# A minibinder for a Saccharothrix STAS domain-containing protein

The target is a STAS domain-containing protein from Saccharothrix: MTRAKHLTCTLVSVAAERAAVELSGELVYDLGEELLDVVRQVLAAHRPAVVAVDCSNLTFCDSHGLSLLLSTHRAATTAGAVLLLDSRPAFLDRLLRRTNTYHHLTTATAPGREQQPRS

The starting binder is: NAYYDLFGGQPNISWEEAMRQLKTLLKEMIIYFLGPEGAEERVERVAEKAKGKSIKEAIEIFLEAMKKVVNQ

All structures and binding effects here are computed, and only experiments could confirm them.

## The binder's helices and their neighbors

What happens with glutamate in place of the binder's Phe7 and glycine in place of its Phe33? Phe7, in the first helix, only grazes the target's Ser63, while Phe33, in the second, rests on the target's His104. The modelled interface deteriorates sharply, leaving no reliable pose. Losing two rings may weaken the binder's own fold as well as its contacts, though either substitution could be responsible.

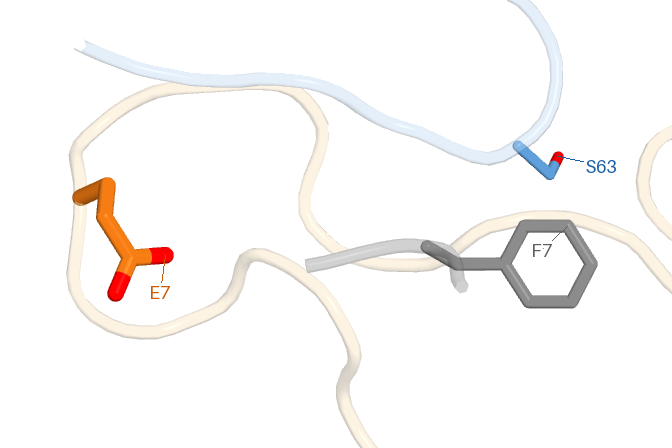
Glutamate in place of Phe7, overlaid on the earlier pose near Ser63, with the old side chain gray, the new one orange and the target blue. Dashes in these pictures mark polar contacts in a single prediction; the text follows the consensus of the predictions, so the two can differ.

How about isoleucine in place of the binder's Thr24, which brushes the target's Ser67, and leucine in place of Phe33, the partner of the target's His104? This trial scores about level with the incumbent, still the starting design. Ile24 remains marginal and Leu33 keeps the histidine contact, although the binder's Glu28 stops packing against Ser67. A nonaromatic side chain can apparently serve at position 33.

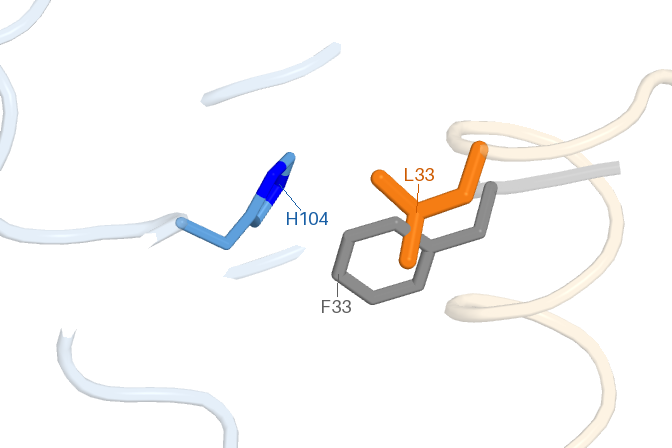
Leucine in place of Phe33, beside the target's His104.

What of leucine in place of Thr24, again at the edge of the target's Ser67, with glutamine in place of the binder's Leu63, which leans on the target's Arg98 from the fourth helix? The prediction hardly moves, and the incumbent stays. Leu24 just reaches the target's Ser63. Gln63 keeps the packing and hydrogen bonds to the backbone of Arg98, while the binder's Ala2 loses that arginine, so the changes may offset each other.

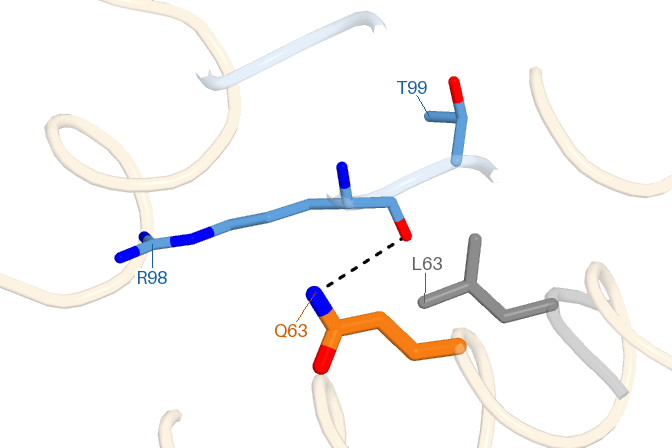
Glutamine in place of Leu63, near the target's Arg98 and Thr99.

Suppose the second helix has arginine in place of Gln21 and phenylalanine in place of Tyr32: what follows? Gln21 hydrogen bonds to the target's Ser63, and Tyr32 bonds to its His73 while lying against His73, Arg74 and His104. The result is a predicted tie, so neither is kept. Arg21 forms a salt bridge with the target's Asp62 and packs on His64. Phe32, with no hydroxyl to bond, settles against the target's Leu70, His73, Leu105 and Pro111, perhaps trading polar contact for nonpolar.

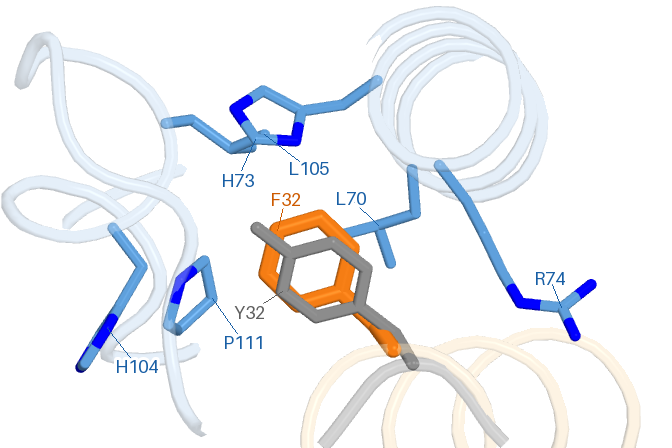
Phenylalanine in place of Tyr32, among the target's Leu70, His73, Arg74, His104, Leu105 and Pro111.

## Around the target's Arg98 and Ser63

What comes of glutamate in place of the binder's Asp5 and asparagine in place of its Gln72? Asp5 packs and forms a salt bridge with the target's Arg98, while the terminal Gln72 has no lasting contact. The pair comes out ahead in the prediction and joins the incumbent. Glu5 merely skims the target's Arg94, Asn72 stays free, and the binder's Ala2 leaves Arg98. Elsewhere, the binder's Leu6 gains the target's Leu95, and Tyr32 adds a backbone hydrogen bond with Arg74. A small repositioning may help, since the new side chains' own contacts explain little.

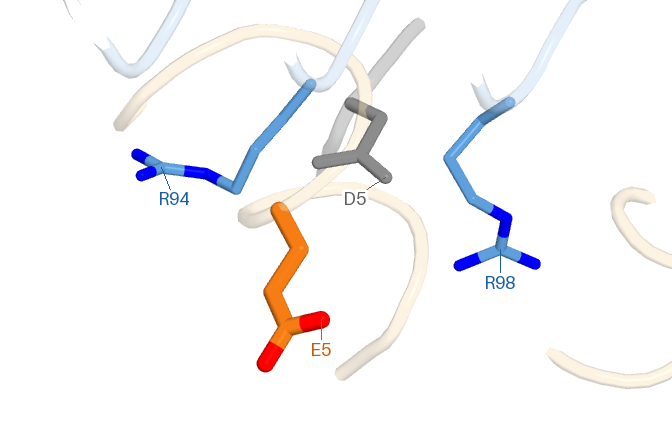
Glutamate in place of Asp5, near the target's Arg94 and Arg98.

What does phenylalanine do in place of the binder's Gln21, which hydrogen bonds to the target's Ser63? It brings a predicted loss. The ring reaches the target's Tyr29, and a hydrogen bond with Ser63 now involves the backbone. Ring packing seems a poor exchange for a polar side chain beside the target's Asp62, Ser63 and His64.

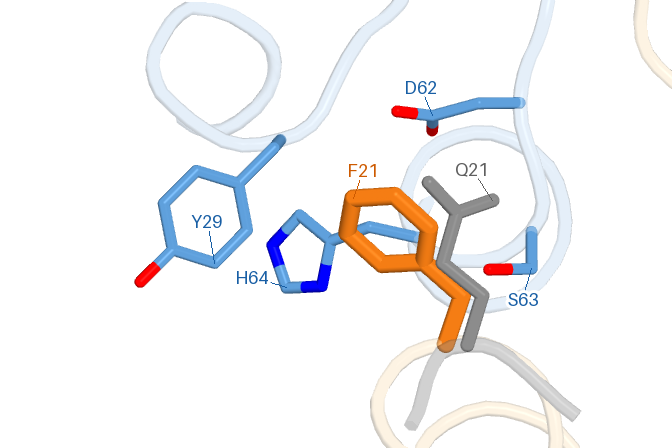
Phenylalanine in place of Gln21, with the target's Tyr29, Asp62, Ser63 and His64.

## Around the target's Arg74 and His104

How does the binder fare with aspartate in place of Tyr32 and tyrosine in place of Phe33? Both rings touch the target's Leu70 and His104, and Tyr32 also hydrogen bonds with His73, Arg74 and His104. The modelled interface improves, and both substitutions are carried forward.

The pose shifts. Asp32 forms a salt bridge with Arg74 and a hydrogen bond with His104, on which Tyr33 still rests. The binder's Glu5 pairs with the target's Arg98, its Tyr4 meets Phe60, and its Leu6 trades Leu95 for Ser63, while its Glu28 and Asn71 lose contacts with Ser67 and Asn100. An acid plausibly suits this patch of arginine and histidines, but this trial cannot divide the credit.

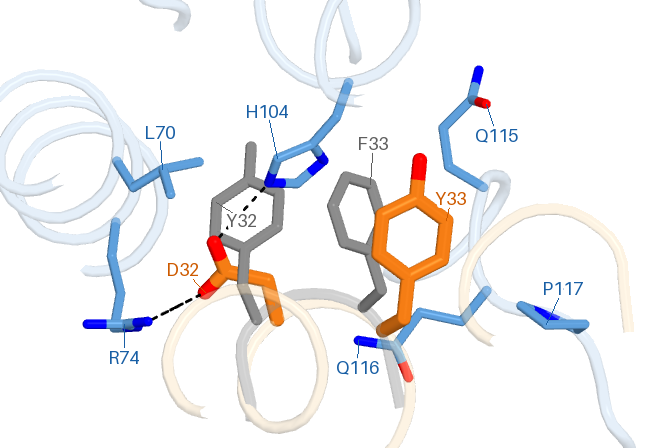
Aspartate in place of Tyr32 and tyrosine in place of Phe33, with the old binder overlaid on the new pose near the target's Leu70, Arg74 and His104.

And asparagine alone in place of the binder's Phe7, with its faint touch on the target's Ser63? The design scores far below the incumbent and has no trustworthy pose. So slight a contact cannot explain this; the ring may instead support the binder's fold or hold its first helix in position.

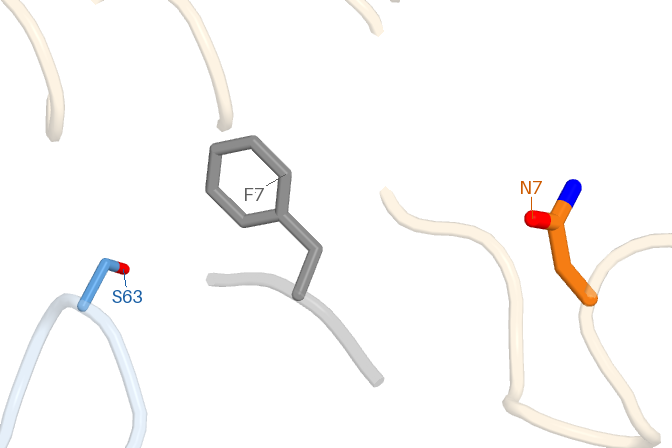
Asparagine in place of Phe7, overlaid on the earlier pose near the target's Ser63.

What about alanine in place of the binder's Glu28 together with tyrosine in place of its Asp32? Both acids form salt bridges with the target's Arg74; Glu28 also touches Leu70, and Asp32 bonds to His104. The predicted loss is large, and no dependable pose emerges. Removing both negative charges beside the arginine could be the cause, as could the bulk of the ring.

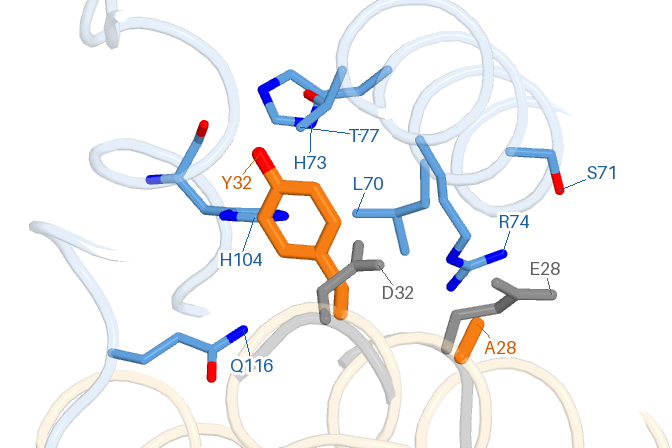
Alanine in place of Glu28 and tyrosine in place of Asp32, overlaid on the earlier pose near the target's Leu70, His73, Arg74 and His104.

What, then, of alanine in place of Glu28 by itself, changing the side chain that lies on the target's Leu70 and pairs with Arg74? It scores above the incumbent and replaces it. Ala28 fits against the target's Ser67 and Leu70, while Asp32 gains packing on Leu70 and His73 and a hydrogen bond to His73. The binder's Tyr4 loses the target's Phe60, and its Gln10 loses Tyr29 and Asp62. The small side chain probably lets the helix sit closer. This also points to Tyr32 as the trouble in the previous trial.

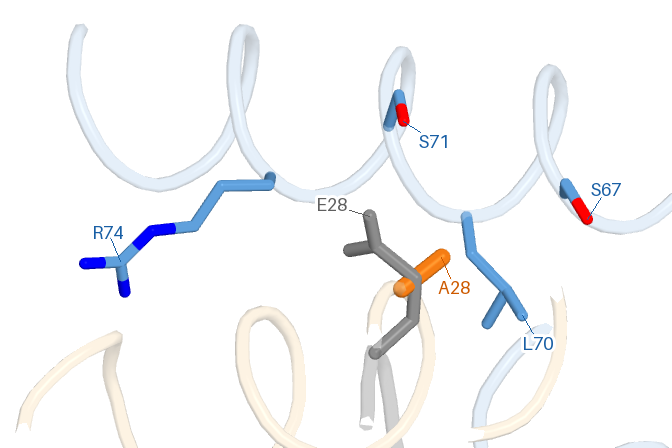
Alanine in place of Glu28, facing the target's Ser67, Leu70, Ser71 and Arg74.

## Around the target's Leu70 and Thr101

What results from glutamate in place of the binder's Phe7, at the fringe of the target's Ser63, and leucine in place of its Met29, which packs against the target's Thr101? The design falls far behind in the prediction, without a credible pose. Every polar replacement of Phe7 has ended this way, so Leu29 need not be at fault.

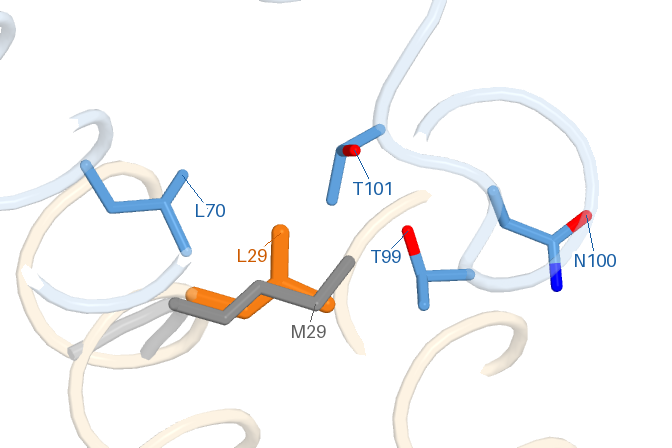
Leucine in place of Met29, overlaid on the earlier pose near the target's Leu70, Thr99, Asn100 and Thr101.

How do aspartate in place of the binder's Gln21 and phenylalanine in place of its Met29 compare? Gln21 now hydrogen bonds to the target's Ser63 and His64, and Met29 meets Thr101. The modelled interface deteriorates badly. Asp21 scarcely reaches either partner, while Phe29 touches the target's Leu70 and Thr101. The binder's Leu6 loses a hydrogen bond with Ser63, and its Leu63 and Val70 come off the target's Arg98 and Asn100. The acid may be too short, or the ring may wedge the surfaces apart.

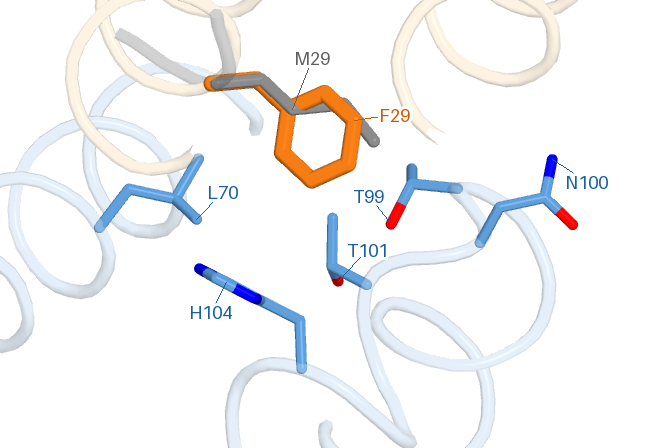
Phenylalanine in place of Met29, among the target's Leu70, Thr99, Asn100, Thr101 and His104.

What happens with the original pair, tyrosine in place of Asp32 and phenylalanine in place of Tyr33? The binder's Asp32 hydrogen bonds to the target's His73, His104 and Arg74 backbone, and Tyr33 lies on His104. This trial scores well below the incumbent. Tyr32 touches Leu70 and Arg74 but keeps only the bond to His73, and Phe33 meets Thr101 and His104. The target's Ser63 gains packing from the binder's Leu25 and loses it from Leu6. Rings served here earlier, so their cost probably depends on the pose the binder has since adopted.

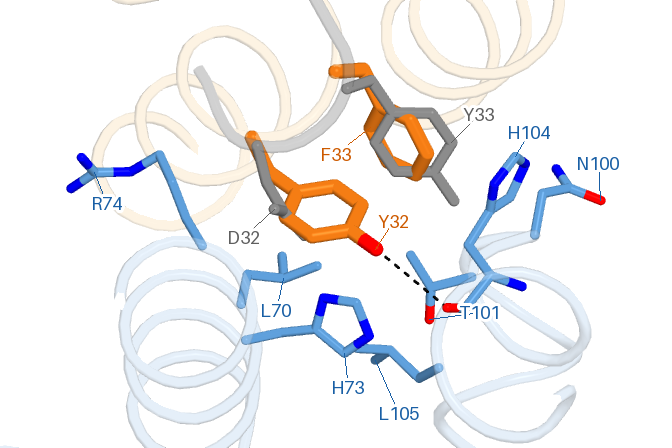
Tyrosine in place of Asp32 and phenylalanine in place of Tyr33, near the target's Leu70, His73, Arg74, Thr101 and His104.

What about phenylalanine in place of the binder's Leu6, whose backbone bonds to the target's Ser63, with valine in place of Met29, the contact for the target's Thr101? A large predicted loss follows. Phe6 preserves the Ser63 contacts and adds the target's Thr99, whereas Val29 touches Leu70 and no longer Thr101. Valine may lack the reach, and its branching suits helices poorly, but the larger Phe6 could also contribute.

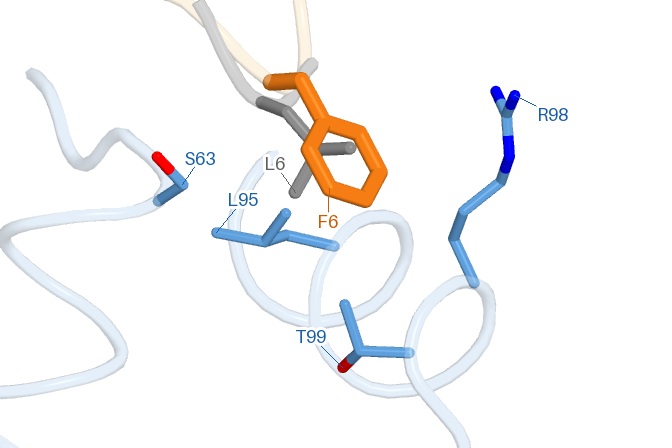
Phenylalanine in place of Leu6, near the target's Ser63, Leu95, Arg98 and Thr99.

## The histidine patch and the binder's loops

What difference does asparagine make in place of the binder's Asp32, which nestles among the target's Leu70, His73, Arg74 and His104? Despite the similar shape, it comes out far behind in the prediction. Asn32 bonds to His104 and the Leu70 backbone but loses His73 and Arg74, and the binder's Leu6 drops a bond with the target's Ser63. The carboxylate itself seems to matter in this pose, through its charge or its two hydrogen-bond acceptors.

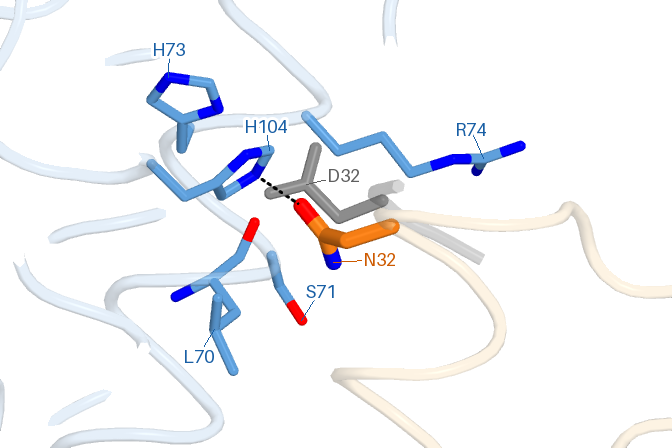
Asparagine in place of Asp32, with the target's Leu70, Ser71, His73, Arg74 and His104.

How does the binder respond to phenylalanine in place of both Gln21 and Asp32? The first bonds to the target's Ser63 and His64, the second to its His73, Arg74 and His104. The modelled interface deteriorates severely, and the pose is unresolved. Neither ring can supply those side-chain hydrogen bonds, which likely leaves two polar patches poorly matched.

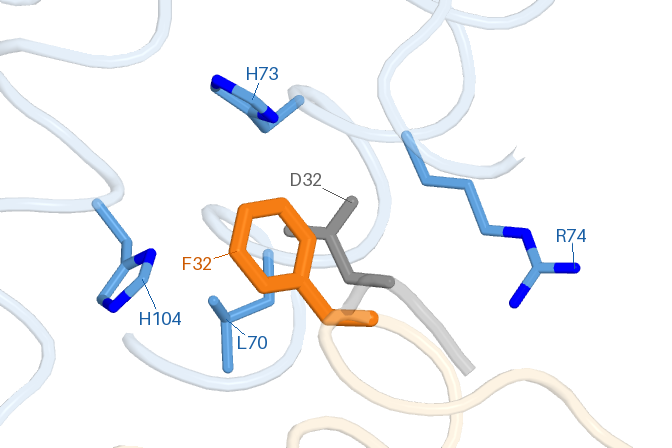
Phenylalanine in place of Asp32, near the target's Leu70, His73, Arg74 and His104.

What of leucine in place of Gly8 and serine in place of Gly35, two binder loop residues that lightly touch the target's Phe60 and Arg74 respectively? The pair scores below the incumbent. Leu8 packs against Phe60, and Ser35 has no stable contact. The binder's Gln10 bonds to the target's Asp62, while its Leu6 gains Leu95 but loses a bond with Ser63. The loops may need backbone angles that glycine adopts most easily.

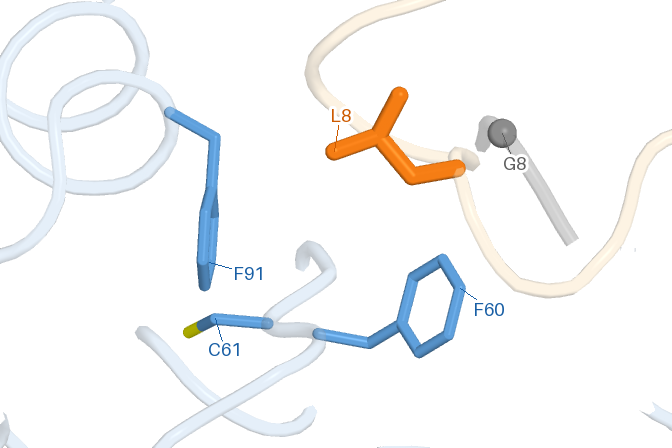
Leucine in place of Gly8, near the target's Phe60, Cys61 and Phe91.

## The interface as a whole

The best design carries Glu5, Ala28, Asp32, Tyr33 and Asn72, and scores far above the starting binder with a confidently predicted interface: NAYYELFGGQPNISWEEAMRQLKTLLKAMIIDYLGPEGAEERVERVAEKAKGKSIKEAIEIFLEAMKKVVNN

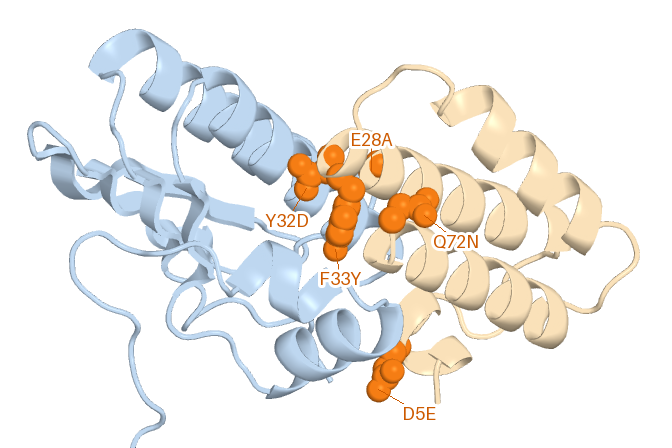
The final complex, with the target pale blue, the binder pale orange and the substituted side chains as orange spheres.

In this pose, the predictions favor aspartate at binder position 32, bonding to the target's His73, His104 and Arg74 backbone. They favor a small alanine at 28 against the target's Ser67 and Leu70, and a sizeable side chain such as tyrosine at 33 on His104. Binder position 21 seems to need a long polar side chain for the target's Ser63 and His64, beside the backbone bond from the binder's Leu6 to Ser63.

The other contacts are less well separated by the trials. The binder's Glu5 pairs with the target's Arg98, its Leu25 covers Leu66, and its Met29 reaches Thr101. Its Leu63, Met66 and Val70 provide nonpolar packing along the target's Arg98, Thr99 and Asn100.

The predictions disfavor polar replacements for the binder's Phe7, a ring at 21, a ring or an amide at 32 in the final pose, and replacing Gly8 and Gly35 together. Met29 is safest left alone, although it was only ever changed alongside another residue.